# A nanobody against a RelE/ParE family toxin

Let's begin with the surface our nanobody covers. It belongs to a type II toxin-antitoxin system RelE/ParE family toxin from Flavobacterium, and it has three parts: a helix mixing aromatic and acidic side chains, largely hydrophobic strands, and a loop near the C-terminus.

The target: MDKYAIEMLFWAEQDLNEIALYYKSLSNELGDKFYYQVRKVIESLKVNPFYQTDFGNIRKIPVQKFPYKVFFKVDEENKIVYIEAIISDHILPFSTKIK

The starting nanobody: QVQLQESGGGLVQAGGSLRLSCAASGTLSEISPIGWYRQAPGKQREWVAGISGGGNTNYADFVKGRFTISRDNAKNTVFLQMNSLKPEDTAVYYCNRLGPFGGKPYGPWGKGTQVTVSS

A model of the two together, with the target as the first chain:
């Protein structure tokens, strides 16, 4: 089976953990639902990662039912998908004072 | 692990300009939101400017019109152009990757780059 390997890059792993911790602080069920939707994205990328490019070589796919997208690049030669970020499309940087 | 390194600081007269650089030692995705922060002696670290992966920028009120944040994805670097510098801009400046909500930087903080503005 010609599936793609998934490599979660450092900051994408941090994004996943931060979002999951936020939802888990609201309820364990909500945290589990978020992980489930991310896993569904990961499994789909193993089979078909050729989603429309956003800019440069970065592609994106939504995490269903949550306001985040998984941003990734595809190494076609080595059959690897690099997960580079899990963030909202319209995130604007702002002060740490907001928290 | 990916590390961000600040450079470009120095001593400058009031009214002068400096350009700070935030360079990654590993892969810096062009989608990664990056922020600049500063800390003066005896003060808390404060946000200065940020840039999203889509190129949207935002600035603290105290630097609007004087500072410009930009990124060069080919060089794996984010820049802070600082014009019309004032003595109160004297601080150590830091950059960091912002979290998925855009507000909280991930840390840990680098060593920063010292900016000193003389009167």
């Amino acid at each position: 089976m010609d599936k793609y390997a998934i490599e979660m890059l450092f900051w994408a792993e941090q994004d996943l953990n931060e979002i999951a911790l936020y939802y888990k602080s609201l309820s364990n069920e909500l945290g589990d639902k978020f992980y489930y939707q991310v896993r569904k994205v990961i499994e789909s990328l193993k089979v078909n990662p050729f989603y429309q490019t956003d800019f440069g070589n970065i592609r994106k796919i939504p995490v269903q039912k949550f306001p985040y997208k998984v941003f990734f690049k595809v190494d076609e030669e080595n059959k690897i998908v690099y997960i580079e970020a899990i963030i909202s499309d319209h995130i604007l940087p702002f002060s740490t004072k907001i928290k | 692990q990916v590390q961000l390194q600040e450079s470009g600081g120095g001593l400058v007269q009031a009214g002068g300009s400096l350009r700070l650089s935030c360079a990654a030692s590993g892969t810096l995705s062009e989608i990664s939101p990056i922020g600049w922060y500063r800390q003066a002696p005896g003060k808390q670290r404060e946000w200065v400017a940020g840039i999203s992966g889509g190129g949207n920028t935002n600035y603290a009120d105290f630097v609007k019109g004087r500072f410009t944040i930009s990124r060069d994805n080919a060089k794996n670097t984010v820049f802070l152009q600082m014009n019309s510098l004032k003595p109160e801009d004297t601080a150590v400046y830091y950059c960091n990757r912002l979290g998925p909500f855009g507000g909280k930087p991930y840390g840990p903080w680098g060593k920063g780059t010292q900016v000193t503005v003389s009167s």

Nothing here is measured in a lab; every structure and outcome is a computed prediction. Residues are numbered sequentially along each chain, without an antibody scheme. Each mutant is built from, and compared with, the best so far, which we call the working design.

## Mutant 1

With arginine in place of Tyr106, in CDR3, the binder is predicted to bind more tightly. Tyrosine lies against the target's Trp11 and Gln14 and hydrogen-bonds to Asp15. In a shifted pose, arginine keeps Trp11 and forms salt bridges with Asp15 and Glu18, although the binder's Arg97 loses its own bridge. Positive charge plausibly suits this acidic helix face. This becomes the working design.

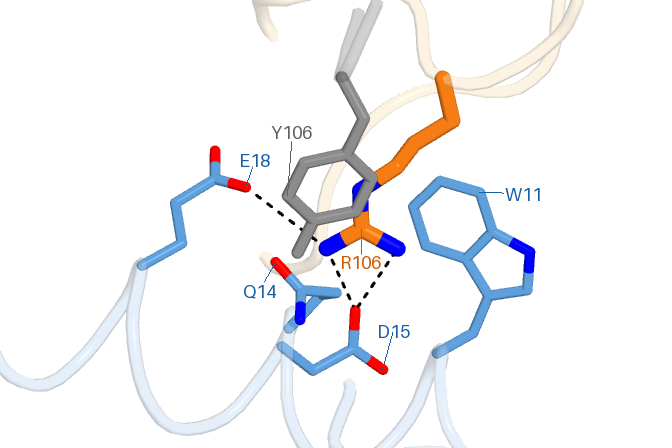
Arginine in place of Tyr106 near target Trp11, Asp15 and Glu18, with the old side chain gray, the new orange and the target's residues blue. These views use one predicted model apiece and draw its polar contacts as dashes; a bond that most other predictions lack is treated as absent in the text.

## Mutant 2

Carrying leucine in place of Ile51 in CDR2 and asparagine in place of Gly99 in CDR3, the binder is probably far weaker. The originals only graze the target's Ile91 and Glu18, and the mutant cannot be placed reliably, so contacts offer no explanation.

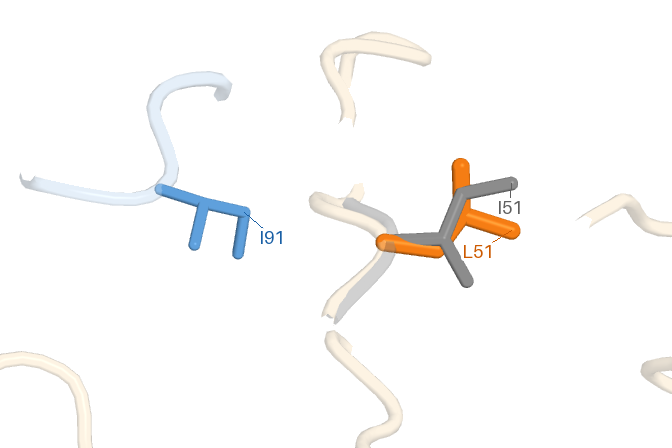
Leucine in place of Ile51 near target Ile91, overlaid on the earlier pose.

## Mutant 3

Under threonine in place of Ser52 in CDR2, with alanine in place of Pro105 and tyrosine in place of Arg106 in CDR3, predicted binding is worse. Tyrosine trades salt bridges for hydrogen bonds, and position 105 makes no lasting contact either way. The pose moves, and CDR2 loses its hydrogen bonds to the target's Asp89, including serine's, which may be the cost.

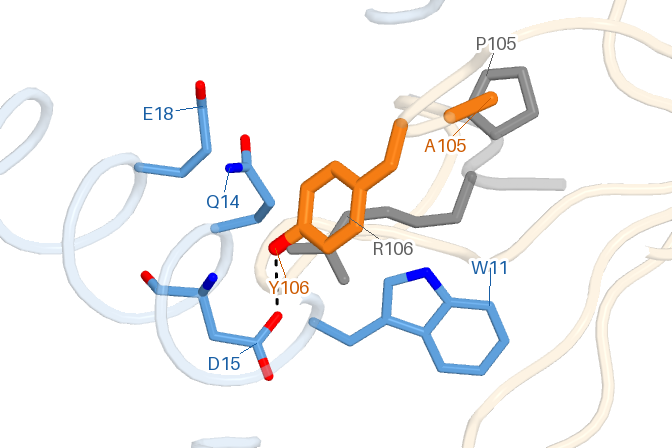
Tyrosine in place of Arg106 and alanine in place of Pro105, with target Trp11, Asp15 and Glu18.

## Mutant 4

Modelling glutamate in place of Asn58 in CDR2, with valine in place of Phe101 and asparagine in place of Gly103 in CDR3, suggests better binding. Glutamate still touches the target's Ile91 but drops a hydrogen bond. The smaller valine keeps the hydrophobic target pair Ile19 and Tyr22 and picks up Phe94, while asparagine adds a hydrogen bond to the target's Thr96 backbone. We can't divide the credit, and all three go forward.

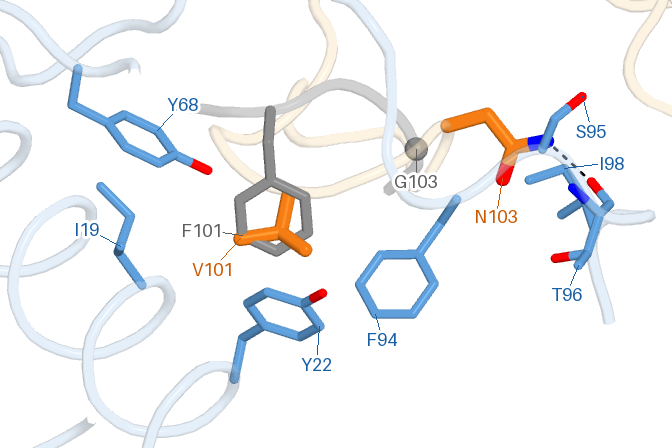
Valine in place of Phe101 and asparagine in place of Gly103, with target Ile19, Tyr22, Phe94 and Thr96.

## Mutant 5

Give CDR2 valine in place of Ser52, and the binder is expected to bind less readily. Serine hydrogen-bonds to the backbone of the target's Asp89. Valine, lacking a hydroxyl, rests against target Ile87 and Ile91 as the pose shifts. Hydrophobic contact apparently doesn't repay the lost polar one.

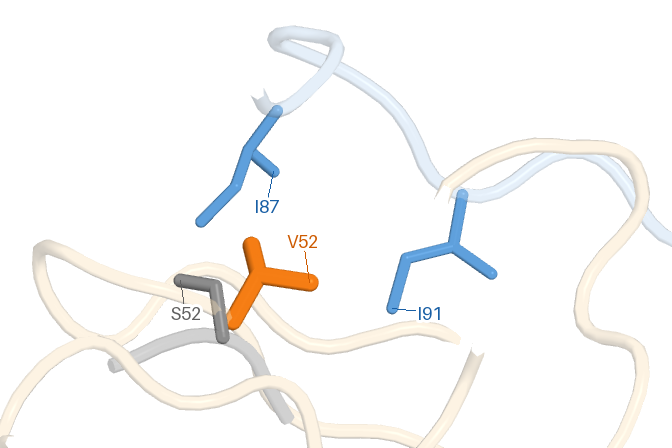
Valine in place of Ser52 near target Ile87 and Ile91, with the old binder overlaid on the new pose.

## Mutant 6

As for arginine in place of Glu58, in CDR2, the binder is predicted to bind much like the working design. Both touch the target's Ile91, and arginine adds a hydrogen bond to its backbone. Charge seems to matter little here in this pose. Glutamate stays.

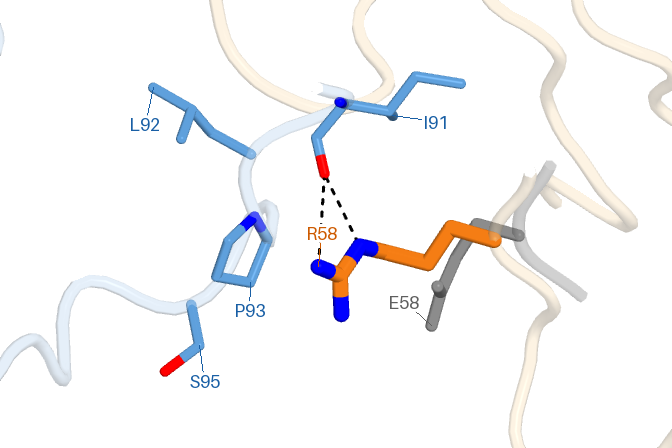
Arginine in place of Glu58 beside target Ile91 and Pro93.

## Mutant 7

Carrying glutamine in place of Pro33 in CDR1, plus serine in place of Gly50 and alanine in place of Ser52 in CDR2, the binder is probably weaker. Glutamine loosens proline's contact with the target's Ile87, and position 50 stays marginal. Alanine touches target Leu92 but gives up the Asp89 hydrogen bond. Either loss could matter in this altered pose.

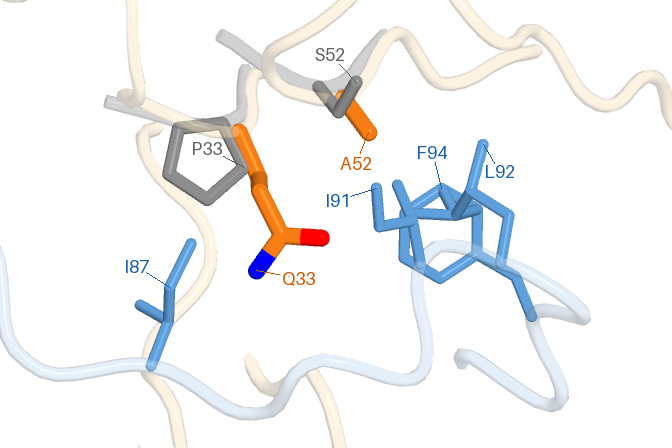
Alanine in place of Ser52 and glutamine in place of Pro33 near target Ile87 and Leu92, with the old binder overlaid on the new pose.

## Mutant 8

Under glycine in place of Thr27 in CDR1 and leucine in place of Gly102 in CDR3, computed binding is much worse. Faint contacts disappear, threonine's with the target's Lys73 and Glu84, and glycine's with Ile91 and Phe94. The binder's Ser52 also releases target Asp89. Adding or removing glycine changes backbone freedom, so loop shape may be involved.

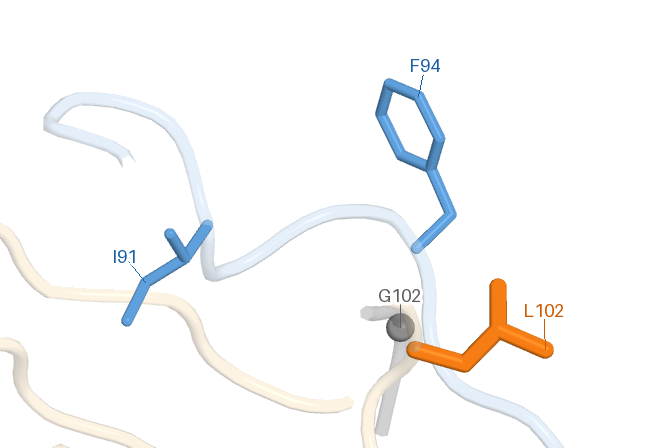
Leucine in place of Gly102, with target Ile91 and Phe94.

## Mutant 9

Modelling isoleucine in place of Pro105, in CDR3, suggests poorer binding. Only a glancing contact with the target's Ile98 is lost, which explains little. Perhaps proline's ring helps hold the loop in shape.

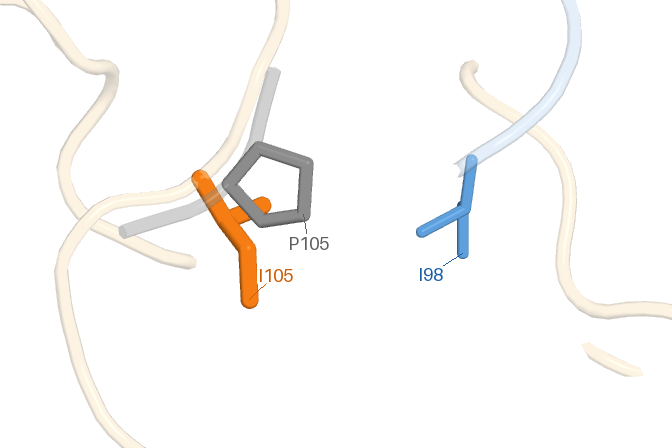
Isoleucine in place of Pro105, with target Ile98.

## Mutant 10

With methionine in place of Ser52 in CDR2 and serine in place of Arg106 in CDR3, the binder is expected to bind less readily. The pose shifts, and methionine exchanges the hydrogen bond to target Asp89 for contact with Ile91. Serine, short and uncharged, loses both salt bridges to the target helix. Two polar anchors go at once, a plausible cause.

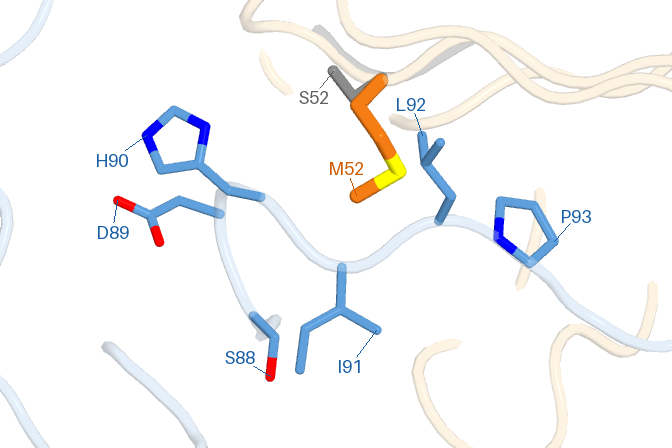
Methionine in place of Ser52 near target Asp89 and Ile91, with the old binder overlaid on the new pose.

## Mutant 11

Take leucine in place of Asn56 in CDR2, with alanine in place of Pro100 and tyrosine in place of Arg106 in CDR3: the predicted grip is far looser. In a changed pose, leucine touches the target's Ile91 but cannot replace asparagine's hydrogen bond to Asp89. Alanine keeps much of proline's helix contact, without its rigidity. Tyrosine hydrogen-bonds to target Gln14, leaving Asp15 and Glu18. Any of these could contribute.

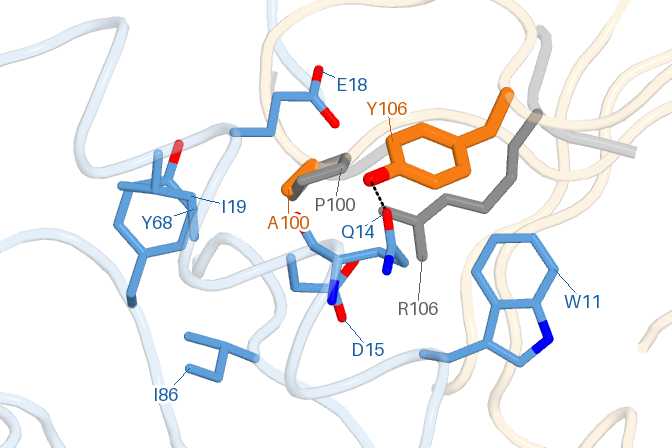
Alanine in place of Pro100 and tyrosine in place of Arg106, with target Gln14, Asp15, Glu18 and Ile19.

## Mutant 12

Carrying tyrosine in place of Arg97 and asparagine in place of Pro100, both in CDR3, the binder is probably much weaker. Tyrosine loses arginine's light touch on the target's Asp15 and Ile87. Asparagine gains hydrogen bonds to target Asp15 and the Ile86 backbone, but the binder's Val101 leaves target Ile19. Proline's nonpolar fit may be worth more than extra hydrogen bonds.

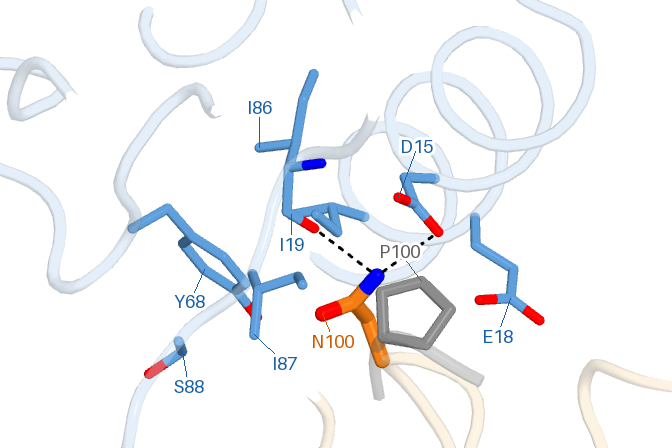
Asparagine in place of Pro100 among target Asp15, Ile19, Tyr68 and Ile86.

## Mutant 13

Under phenylalanine in place of Asn103 and tyrosine in place of Arg106, both in CDR3, predicted binding is better. Phenylalanine swaps the hydrogen bond to target Thr96 for aromatic contact with Phe94. Tyrosine gives up the salt bridges but lies along target Trp11, Gln14 and Glu18, hydrogen-bonding to Asp15 and Glu18. As the pose shifts, the binder's Val2 and Thr27 gain contacts and Ser52 loses its bond to target Asp89.

Tyrosine fared worse than arginine earlier, so its value seems to depend on its company. Both edits enter the working design.

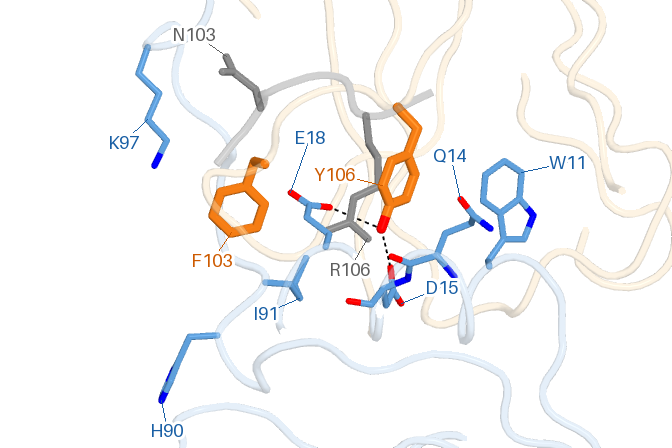
Tyrosine in place of Arg106 and phenylalanine in place of Asn103, with target Trp11, Asp15 and Glu18 and the old binder overlaid on the new pose.

## Mutant 14

Modelling arginine in place of Glu58 in CDR2, with asparagine in place of Val101 and serine in place of Tyr106 in CDR3, suggests far poorer binding. Glutamate now hydrogen-bonds to the target backbone at Phe94 and Ser95, whereas arginine finds no stable partner. Asparagine bonds to target Tyr68 but abandons Ile19 and Tyr22, and serine just brushes Trp11. The pose moves, and the three losses likely add up.

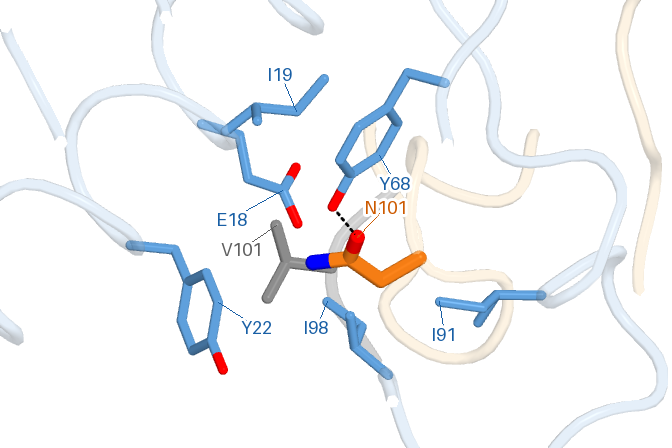
Asparagine in place of Val101, with target Ile19, Tyr22 and Tyr68.

## Mutant 15

Give the binder histidine in place of Ser29 in CDR1, valine in place of Glu58 in CDR2 and tryptophan in place of Leu98 in CDR3, and it is expected to bind much less readily. Histidine keeps hold of the target's Glu84, now through its backbone. Valine cannot make glutamate's hydrogen bonds, and in the shifted pose bulky tryptophan meets target Leu92 instead of Phe94. A weakened hold on that loop may be responsible.

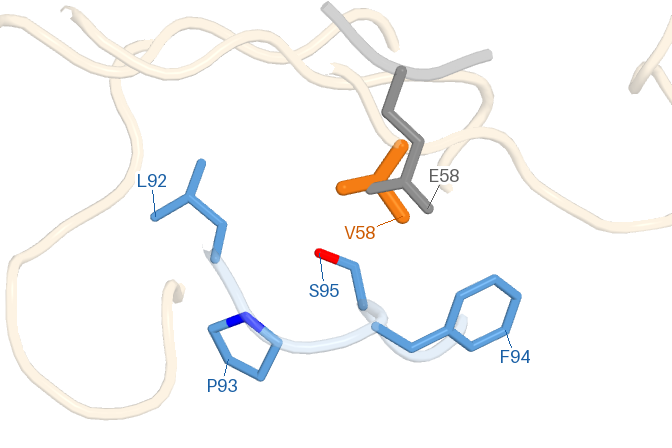
Valine in place of Glu58, with target Leu92, Pro93, Phe94 and Ser95.

## Mutant 16

With valine in place of Pro33, in CDR1, the binder is predicted to bind far more loosely. Proline only skims the target's Ile87, while valine gains contact with Phe94. Elsewhere, the binder's Thr27 leaves target Leu9, and Tyr106 loses its hydrogen bond to target Glu18. Proline's job may be to shape CDR1.

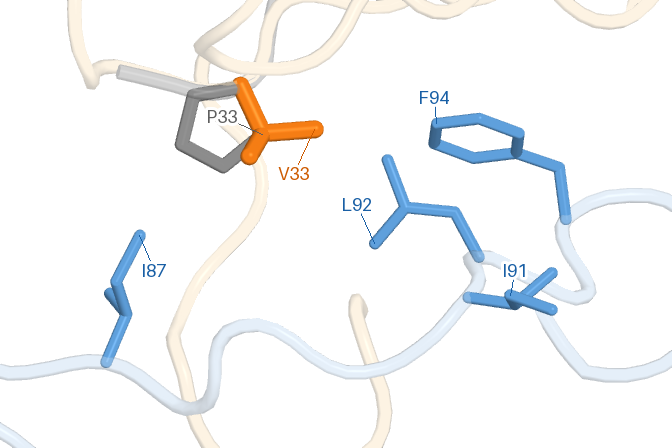
Valine in place of Pro33, with target Ile87 and Phe94.

## Mutant 17

Carrying serine in place of Thr27 in CDR1, arginine in place of Ser52 in CDR2 and serine in place of Tyr106 in CDR3, the binder is probably far weaker. Arginine turns a marginal contact into a broad one along target Ser88 to Ile91. But the pose shifts, position 27 loses target Leu9, and position 106 loses its hydrogen bonds to the helix. Those losses seem to outweigh the gain.

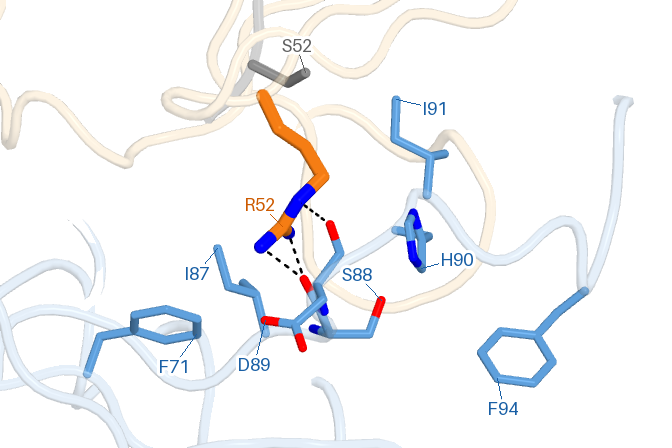
Arginine in place of Ser52 beside target Ser88, Asp89, His90 and Ile91.

## Mutant 18

Under valine in place of Arg97, methionine in place of Pro100 and lysine in place of Val101, all in CDR3, computed binding is much worse. Arginine supplies a salt bridge to the target's Asp15, and proline and valine cover Ile19. No dependable pose emerges, so we can only suspect that removing one charge and putting another by a hydrophobic patch hurts.

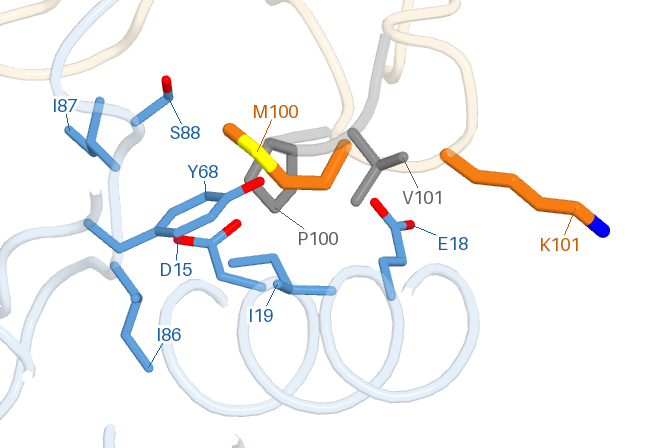
Methionine in place of Pro100 and lysine in place of Val101, with target Asp15, Glu18 and Ile19.

## Mutant 19

Modelling asparagine in place of Glu58 in CDR2, with isoleucine in place of Leu98 and phenylalanine in place of Val101 in CDR3, suggests far poorer binding. Isoleucine still touches the target's Phe94, and phenylalanine still covers Ile19 and Tyr22. Hydrogen bonds are lost, though, from position 58 to the target loop and from the backbone at 101 to target Glu18, which may account for the drop.

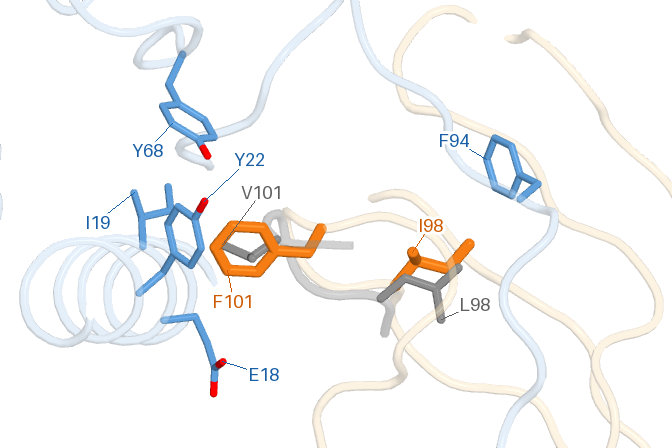
Phenylalanine in place of Val101 and isoleucine in place of Leu98, with target Ile19, Tyr22 and Phe94.

## What this target wants

The best design is mutant 13, predicted to bind far better than the start, with moderate confidence in its interface. It carries Glu58, Val101 and Phe103, and position 106 is tyrosine again.

Its sequence: QVQLQESGGGLVQAGGSLRLSCAASGTLSEISPIGWYRQAPGKQREWVAGISGGGNTEYADFVKGRFTISRDNAKNTVFLQMNSLKPEDTAVYYCNRLGPVGFKPYGPWGKGTQVTVSS

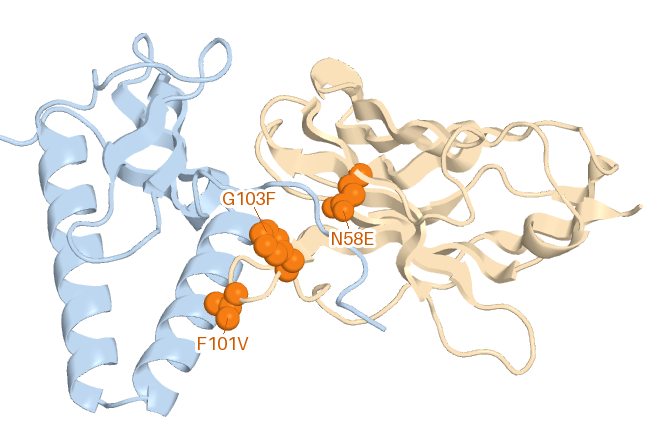
The final complex, target pale blue and binder pale orange, with side chains that differ from the start as orange spheres.

Along the target helix, the predictions favor side chains that cover Trp11 while giving Asp15 and Glu18 polar partners: the binder's Arg97, and tyrosine or arginine at 106, depending on context. The target's Ile19 and Tyr22 appear to suit the compact, nonpolar Pro100 and Val101.

On the target's C-terminal loop, they favor the hydrophobic Leu98 and Phe103 around Phe94, with binder Glu58 hydrogen-bonding to the backbone. In CDR1, Ile31 covers target Phe55, Ile58 and Phe71, while polar Ser29 and Glu30 meet target Glu84 and Lys73. Most of these preferences are inferred from contacts and grouped edits.

The clearest warnings come from single edits: the predictions disfavor valine at binder positions 33 and 52 and isoleucine at 105. They also lean against serine at 106, replacing Pro100, and polar side chains at 101, though those were only tried in combination. Above all, they favor keeping the loop prolines, even those that hardly touch the target.